Substitutions in a Minibinder Against a Flammeovirga SRPBCC Domain Protein

The starting design was a 67-residue helical minibinder that sat against the strands and an adjoining loop of an SRPBCC domain-containing protein from Flammeovirga. All structures and binding outcomes described here came from computer prediction, not from measurement.

Target sequence: MEENKKVIVTEEFTVSKSLLWEVITQHSHQINWFFSNIPSFELEVGYQVLFDVETPNRVFPHFWKVLAIQPQKSFTLLREYQGFDGSSEVCFSIESLSENSSRLTLTHTVTDPFSQDIEEFRYESCLGGWNYFIKKNLKQYIDRLVIK

Starting binder sequence: MLSLAELIEIVGEYIRGKDKSLGGYTFEELLEMVEEYLKQKGVTKKDRRQLDFYEEQLKKEIKKAKQ

Predicted structure:
Amino acid sequence: MEENKKVIVTEEFTVSKSLLWEVITQHSHQINWFFSNIPSFELEVGYQVLFDVETPNRVFPHFWKVLAIQPQKSFTLLREYQGFDGSSEVCFSIESLSENSSRLTLTHTVTDPFSQDIEEFRYESCLGGWNYFIKKNLKQYIDRLVIK
Amino acid sequence: MLSLAELIEIVGEYIRGKDKSLGGYTFEELLEMVEEYLKQKGVTKKDRRQLDFYEEQLKKEIKKAKQ
């Protein structure tokens, strides 16, 4: 993904901001809508994880570090891939729309360039991936939670 | 002494559950190498973040092995 591009995905949910916050920040929820093999996660500045995400083309060793937290508002992760050039930041930001509705804005910003020869690092691939996680998986997971 | 790339790969494969052999090195030996590279000026910020993470993880493993 080119340095001056960022992926932005916005979606609305029929749940409170407080519940949306729990779903996006708690490891036990994340493994149901995000990557199922995230080994651990704690929402504290400096928390780090390293784990693999495999695509048909190759294995990407994801390295995440929590950079910033605004409780009940946003948090930001460093995202790098071990063995690959490039660095980025992923910000999850939420807001209330009503008592029982809320909005998530996902912003993925490149801070050091990734190789454009690797398809998974191109803008279109990143946008497609975030659309899948945020507009499909997260939406479906939240719908299942509120039907219980 | 392993190259930086070899060190990053060997410890990374252990942490990711891909290869538990540690290239035949002990946790203590790998920790010493990590700490030695952390002293060097030429280590990139990205590699330093990885080495800082590895230092923490290797210290945990050493502590666990002593129990």

From the binder's first helix, I8 rested on target Q82, I15 on target L50, and R16 on target L50, D52 and P61. Binder R16 and the nearby loop residue K18 both formed salt bridges with target D52. From the third helix, F53 lay across target Q48, V49, L50 and F63, while K46 and R49 reached target E80. Binder R16, Q50 and Y54 each hydrogen-bonded to target Q82. Each mutant was built on the running best and compared with it.

1. The substitution I15->D, in the first helix, was predicted to weaken binding greatly. The isoleucine had packed against target L50, whereas the aspartate mutant could not be placed reliably on the target. A short, charged side chain probably made a poor partner for leucine. The starting design remained the running best.

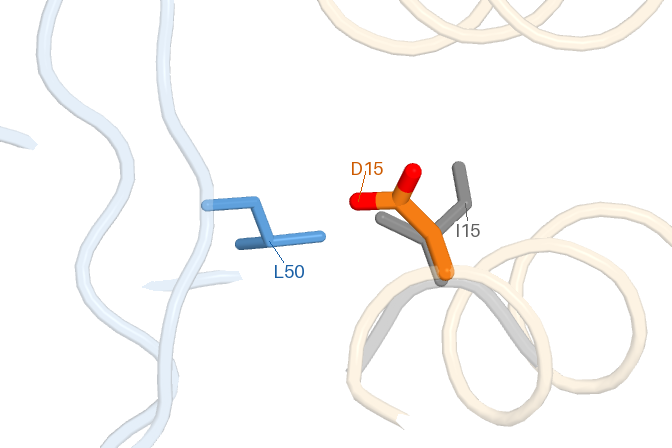
I15->D beside target L50, with the old side chain in gray, the new one in orange and target residues in blue. Dashes in these pictures mark polar contacts in a single prediction; the text follows the consensus of the predictions, so the two can differ.

2. A mutant combining R16->F in the first helix with R49->Y and F53->N in the third ranked far worse and was discarded. Its binding position was uncertain. Uncharged rings could not reproduce the arginines' salt bridges to target D52 and E80, and asparagine offered little to the surface around target L50 and F63 that F53 had covered. The loss could not be assigned to any one substitution.

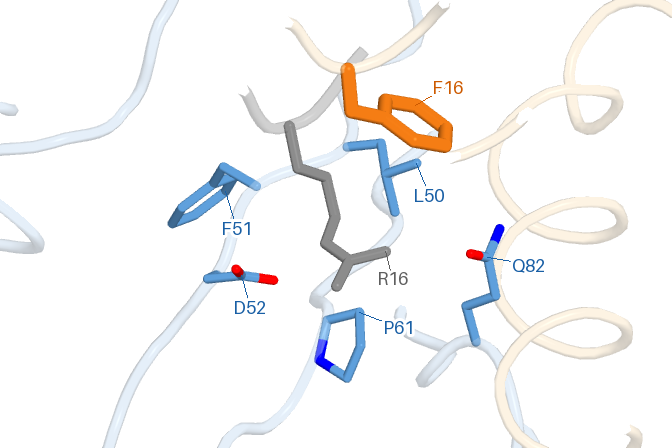
R16->F, laid onto the earlier design's pose, with target L50, D52, P61 and Q82.

3. With G12->S in the first helix, predicted affinity decreased sharply, and glycine was retained. G12 had only grazed target L50 and Q82, yet the serine mutant found no dependable fit. The helix may have approached the target too closely here to admit even a small side chain.

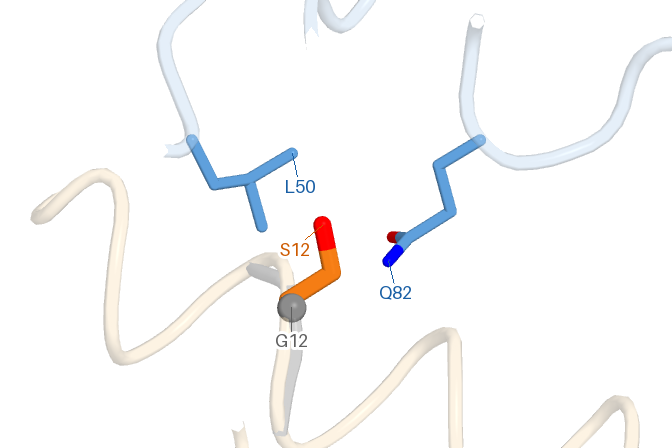
G12->S, laid onto the earlier design's pose, with target L50 and Q82.

4. The third-helix mutant R49->L scored below the running best and was set aside. Arginine had lain against target L78 while pairing with target E80. Leucine might have suited L78, but it had no charge to offer E80, and the model gave no trustworthy arrangement for the complex.

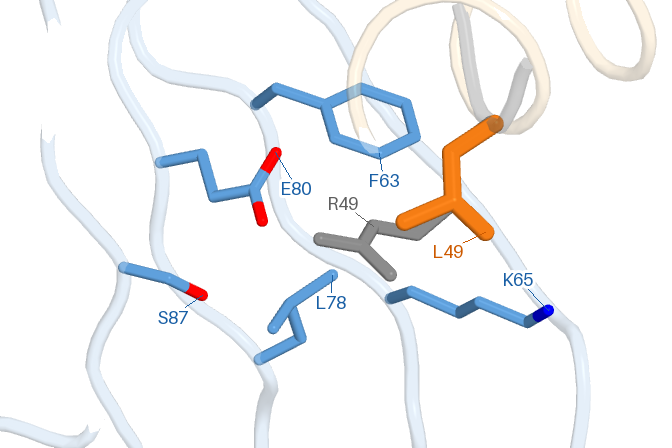
R49->L with target F63, K65, L78, E80 and S87.

5. On making F53->W in the third helix, the modelled interaction got weaker, so phenylalanine stayed. Its ring had fitted against target Q48, V49, L50 and F63. Tryptophan was also aromatic, but left the binder's placement in doubt, perhaps because its larger ring system did not fit the same space.

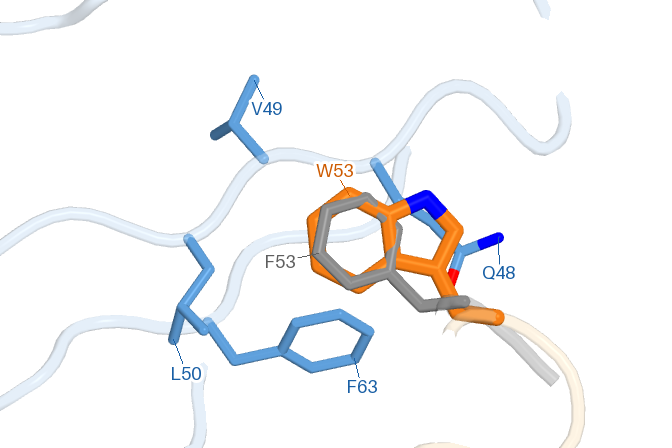
F53->W with target Q48, V49, L50 and F63.

6. Together, R16->I in the first helix and F53->L in the third ranked far worse, and neither was kept. No convincing complex emerged. Isoleucine could supply neither the salt bridge to target D52 nor the hydrogen bond to target Q82, while leucine lacked the flat ring that had met target L50 and F63. Either change, or both, could have been responsible.

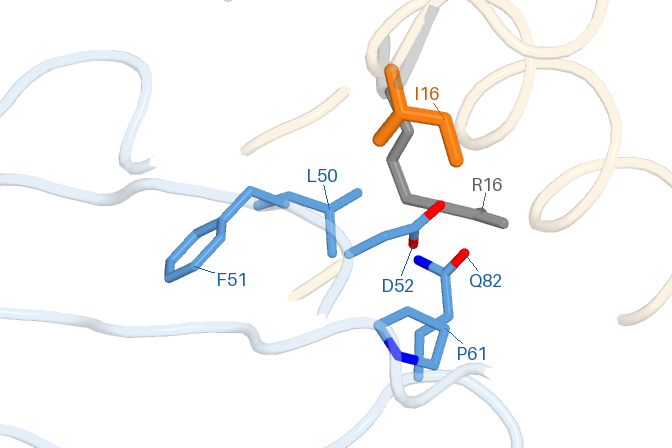
R16->I, laid onto the earlier design's pose, with target L50, D52, P61 and Q82.

7. The first-helix substitution G12->H was predicted to weaken binding severely and was dropped. It put a bulky ring where glycine had just brushed target L50 and Q82, and the binder no longer docked with any certainty. Since serine had also fared badly, lack of room was the simplest explanation for both.

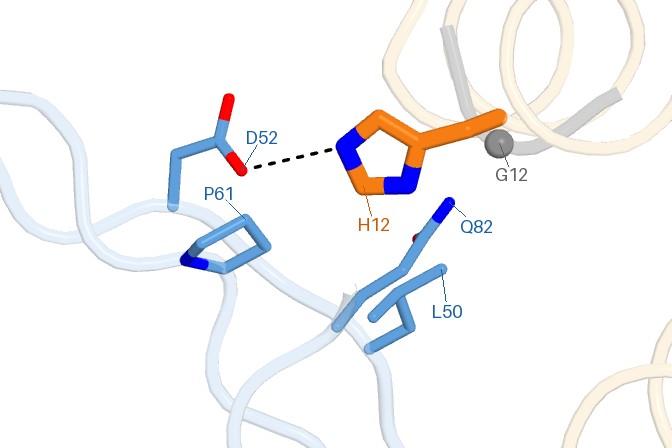
G12->H with target L50, D52, P61 and Q82.

8. With Q50->L in the third helix, predicted affinity increased, and the mutant became the running best. Glutamine had packed on target F63 and hydrogen-bonded to target Q82. Leucine gave up that bond but packed against both residues. A nonpolar neighbour for the F63 ring was apparently worth more than the hydrogen bond.

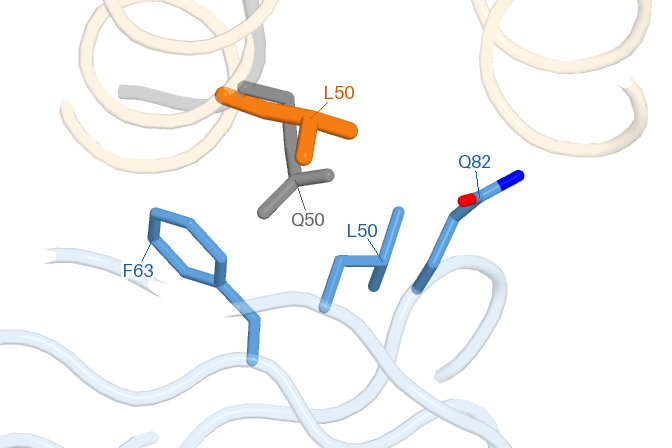
Q50->L with target L50, F63 and Q82.

9. The substitution K18->R, in the loop after the first helix, scored above the running best and was carried forward. Lysine had packed on target D52 and formed a salt bridge with it. Arginine bridged to both D52 and E54 of the target and also leaned on V59. Its longer reach and broad charged group probably let it serve the two acids at once.

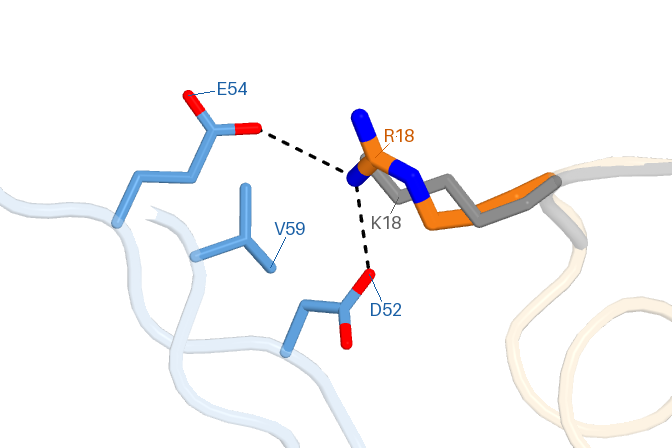
K18->R with target D52, E54 and V59.

10. The mutant A5->K, near the beginning of the first helix, ranked about level with the running best and was not adopted. Neither alanine nor lysine made lasting contact with the target, consistent with a position outside the interface.

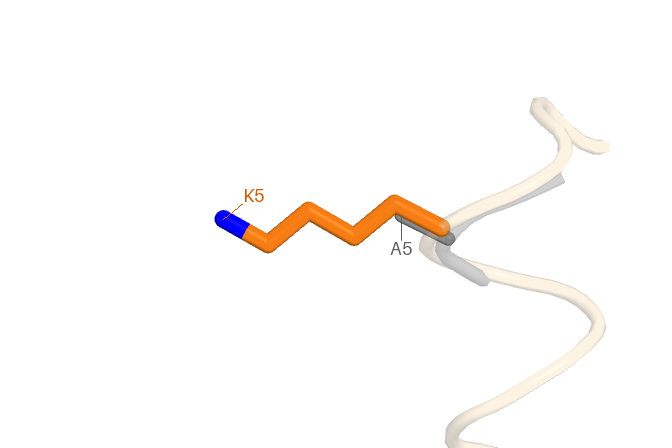
A5->K, with no target residue close enough to be drawn.

11. When A5->K was combined with G42->N in a loop and Y54->F in the third helix, the modelled interaction got stronger, and all three entered the running best. Binder positions 5 and 42 had no steady hold on the target before or after. Removing the tyrosine hydroxyl ended a hydrogen bond to target Q82, leaving F54 in only light contact with target L50 and Q82. Meanwhile, binder I8 gained a backbone hydrogen bond with Q82, suggesting a small rearrangement around that residue. A5->K had done little alone, but the gain could not be traced to one substitution.

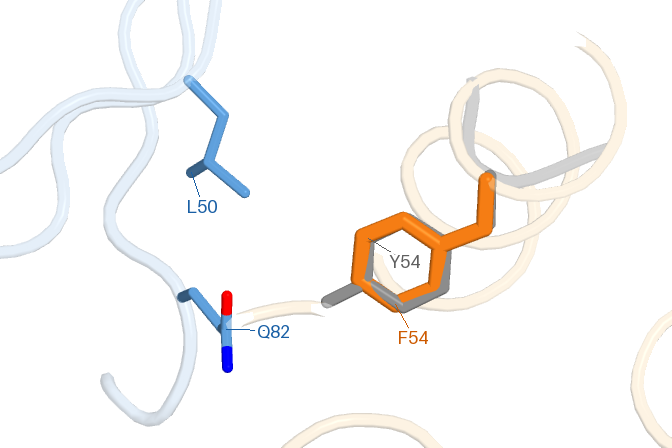
Y54->F with target L50 and Q82.

12. The combination of E9->N in the first helix, R18->Y in the following loop and F53->E in the third helix scored far below the running best and was rejected. The model could not settle on how it bound. E9 had made only glancing contact with target Q82, but R18 had paired with target D52 and E54, and F53 had covered target L50 and F63. Losing those salt bridges and putting a charge against nonpolar residues were both plausible, though untested, causes.

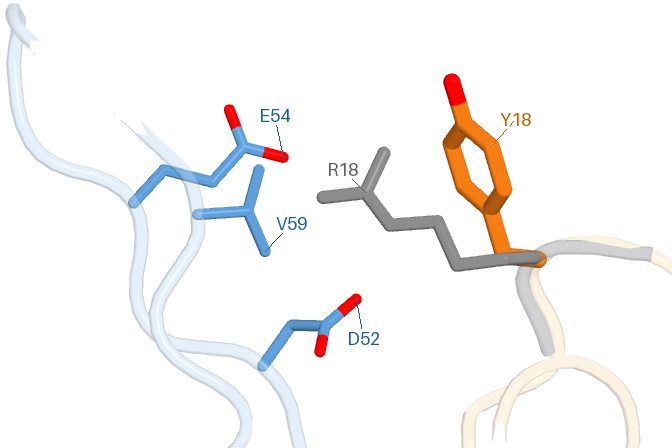
R18->Y, laid onto the earlier design's pose, with target D52, E54 and V59.

13. Predicted affinity decreased greatly with R49->Q in the third helix, so arginine stayed. In the running best it had packed on target L78, formed a salt bridge with target E80 and hydrogen-bonded to target S87. Glutamine merely skimmed target Q48, F63, K65, L78 and E80. With both a nonpolar and a neutral polar replacement ranking worse, this position appeared to need arginine's charge, its reach, or both.

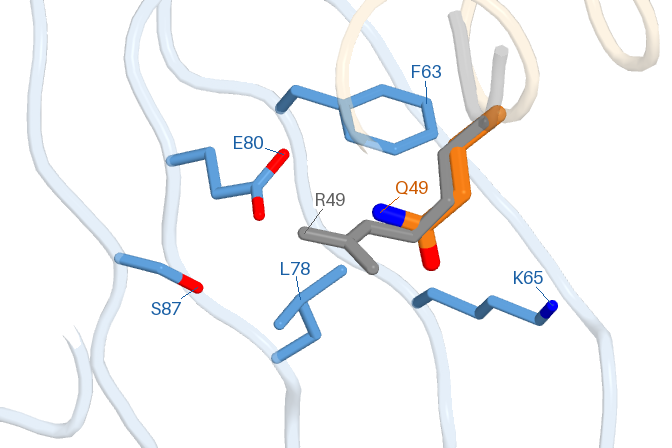
R49->Q with target F63, K65, L78, E80 and S87.

14. The first-helix pair I8->Y and R16->E ranked far worse and was not kept. The mutant's position on the target was unresolved. Glutamate put a negative charge where arginine had paired with target D52, inviting repulsion, and tyrosine added bulk where isoleucine had nestled against target Q82. Their separate effects remained unknown.

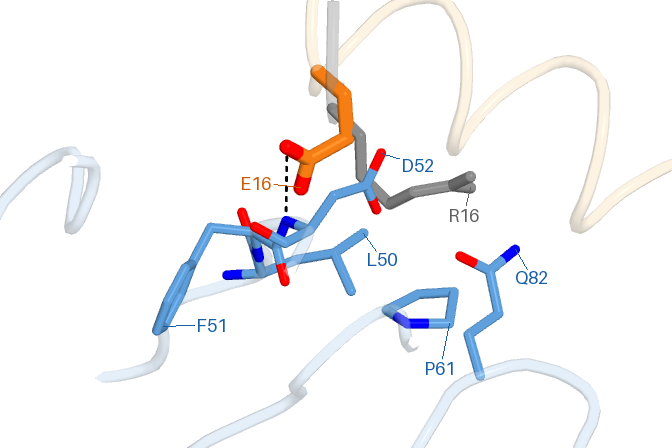
R16->E with target L50, D52, P61 and Q82.

15. Two third-helix substitutions, K46->N and Q57->E, were together predicted to strengthen binding and gave a new running best. Lysine had packed on target E80 and hydrogen-bonded to the backbone of target Y81 and F84. Asparagine kept the E80 packing but bonded to the backbone of target G86 instead, and its short amide may have suited that loop. Binder position 57 made no persistent contact in either form, although a contribution from it could not be excluded.

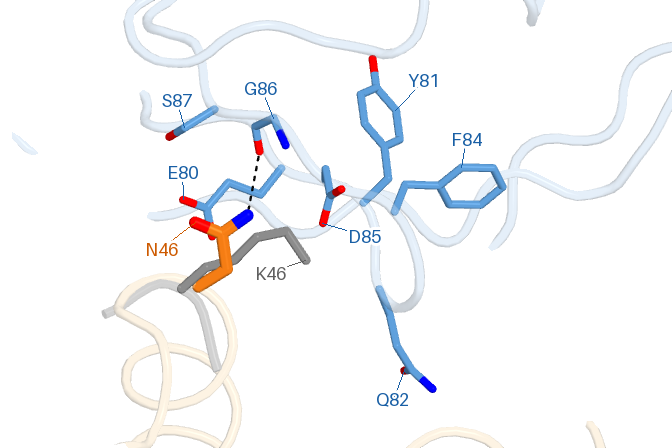
K46->N with target E80, Y81, F84 and G86.

16. The substitution I8->M, in the first helix, left predicted affinity essentially unchanged, and isoleucine was retained. Methionine lost the packing against target Q82 but preserved the backbone hydrogen bond with it, which suggested that the packing contributed little.

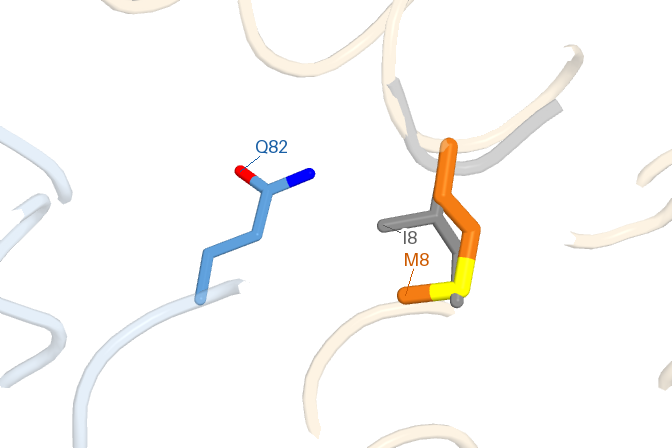
I8->M with target Q82.

The best design overall was mutant 15, carrying A5->K, K18->R, G42->N, K46->N, Q50->L, Y54->F and Q57->E. It ranked far better than the starting design, and its interface was predicted with confidence.

Final binder sequence: MLSLKELIEIVGEYIRGRDKSLGGYTFEELLEMVEEYLKQKNVTKNDRRLLDFFEEELKKEIKKAKQ

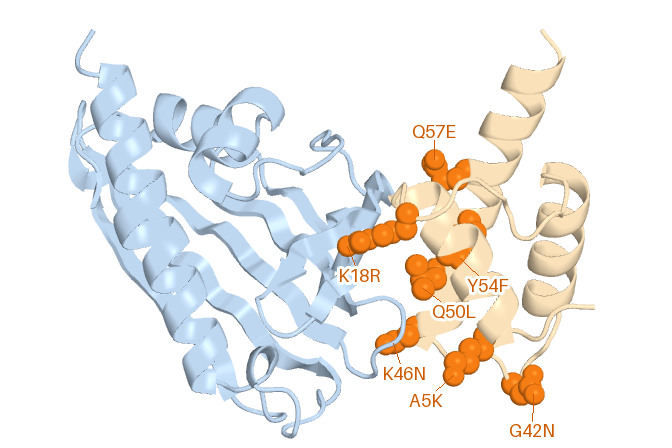
The whole final complex, with the target in pale blue, the binder in pale orange and side chains that differ from the start as orange spheres.

Against this target, the predictions favored a nonpolar centre flanked by positive charges. Binder I15, L50 and F53 covered target L50 and F63, with leucine preferred over glutamine at position 50 and phenylalanine over tryptophan at 53. On one flank, binder R16 paired with target D52, and R18 with both D52 and E54. On the other, binder R49 paired with target E80. Every mutant lacking R16 ranked far worse, although each carried other substitutions too. Binder I8 and N46 completed the interface through backbone hydrogen bonds involving target Q82 and G86, with methionine tolerated at position 8 and asparagine at 46 tested only alongside another change.

The predictions argued against adding a side chain at binder G12, placing an acid against the nonpolar patch, enlarging the ring at position 53, or giving up the arginines that faced the target's acidic residues.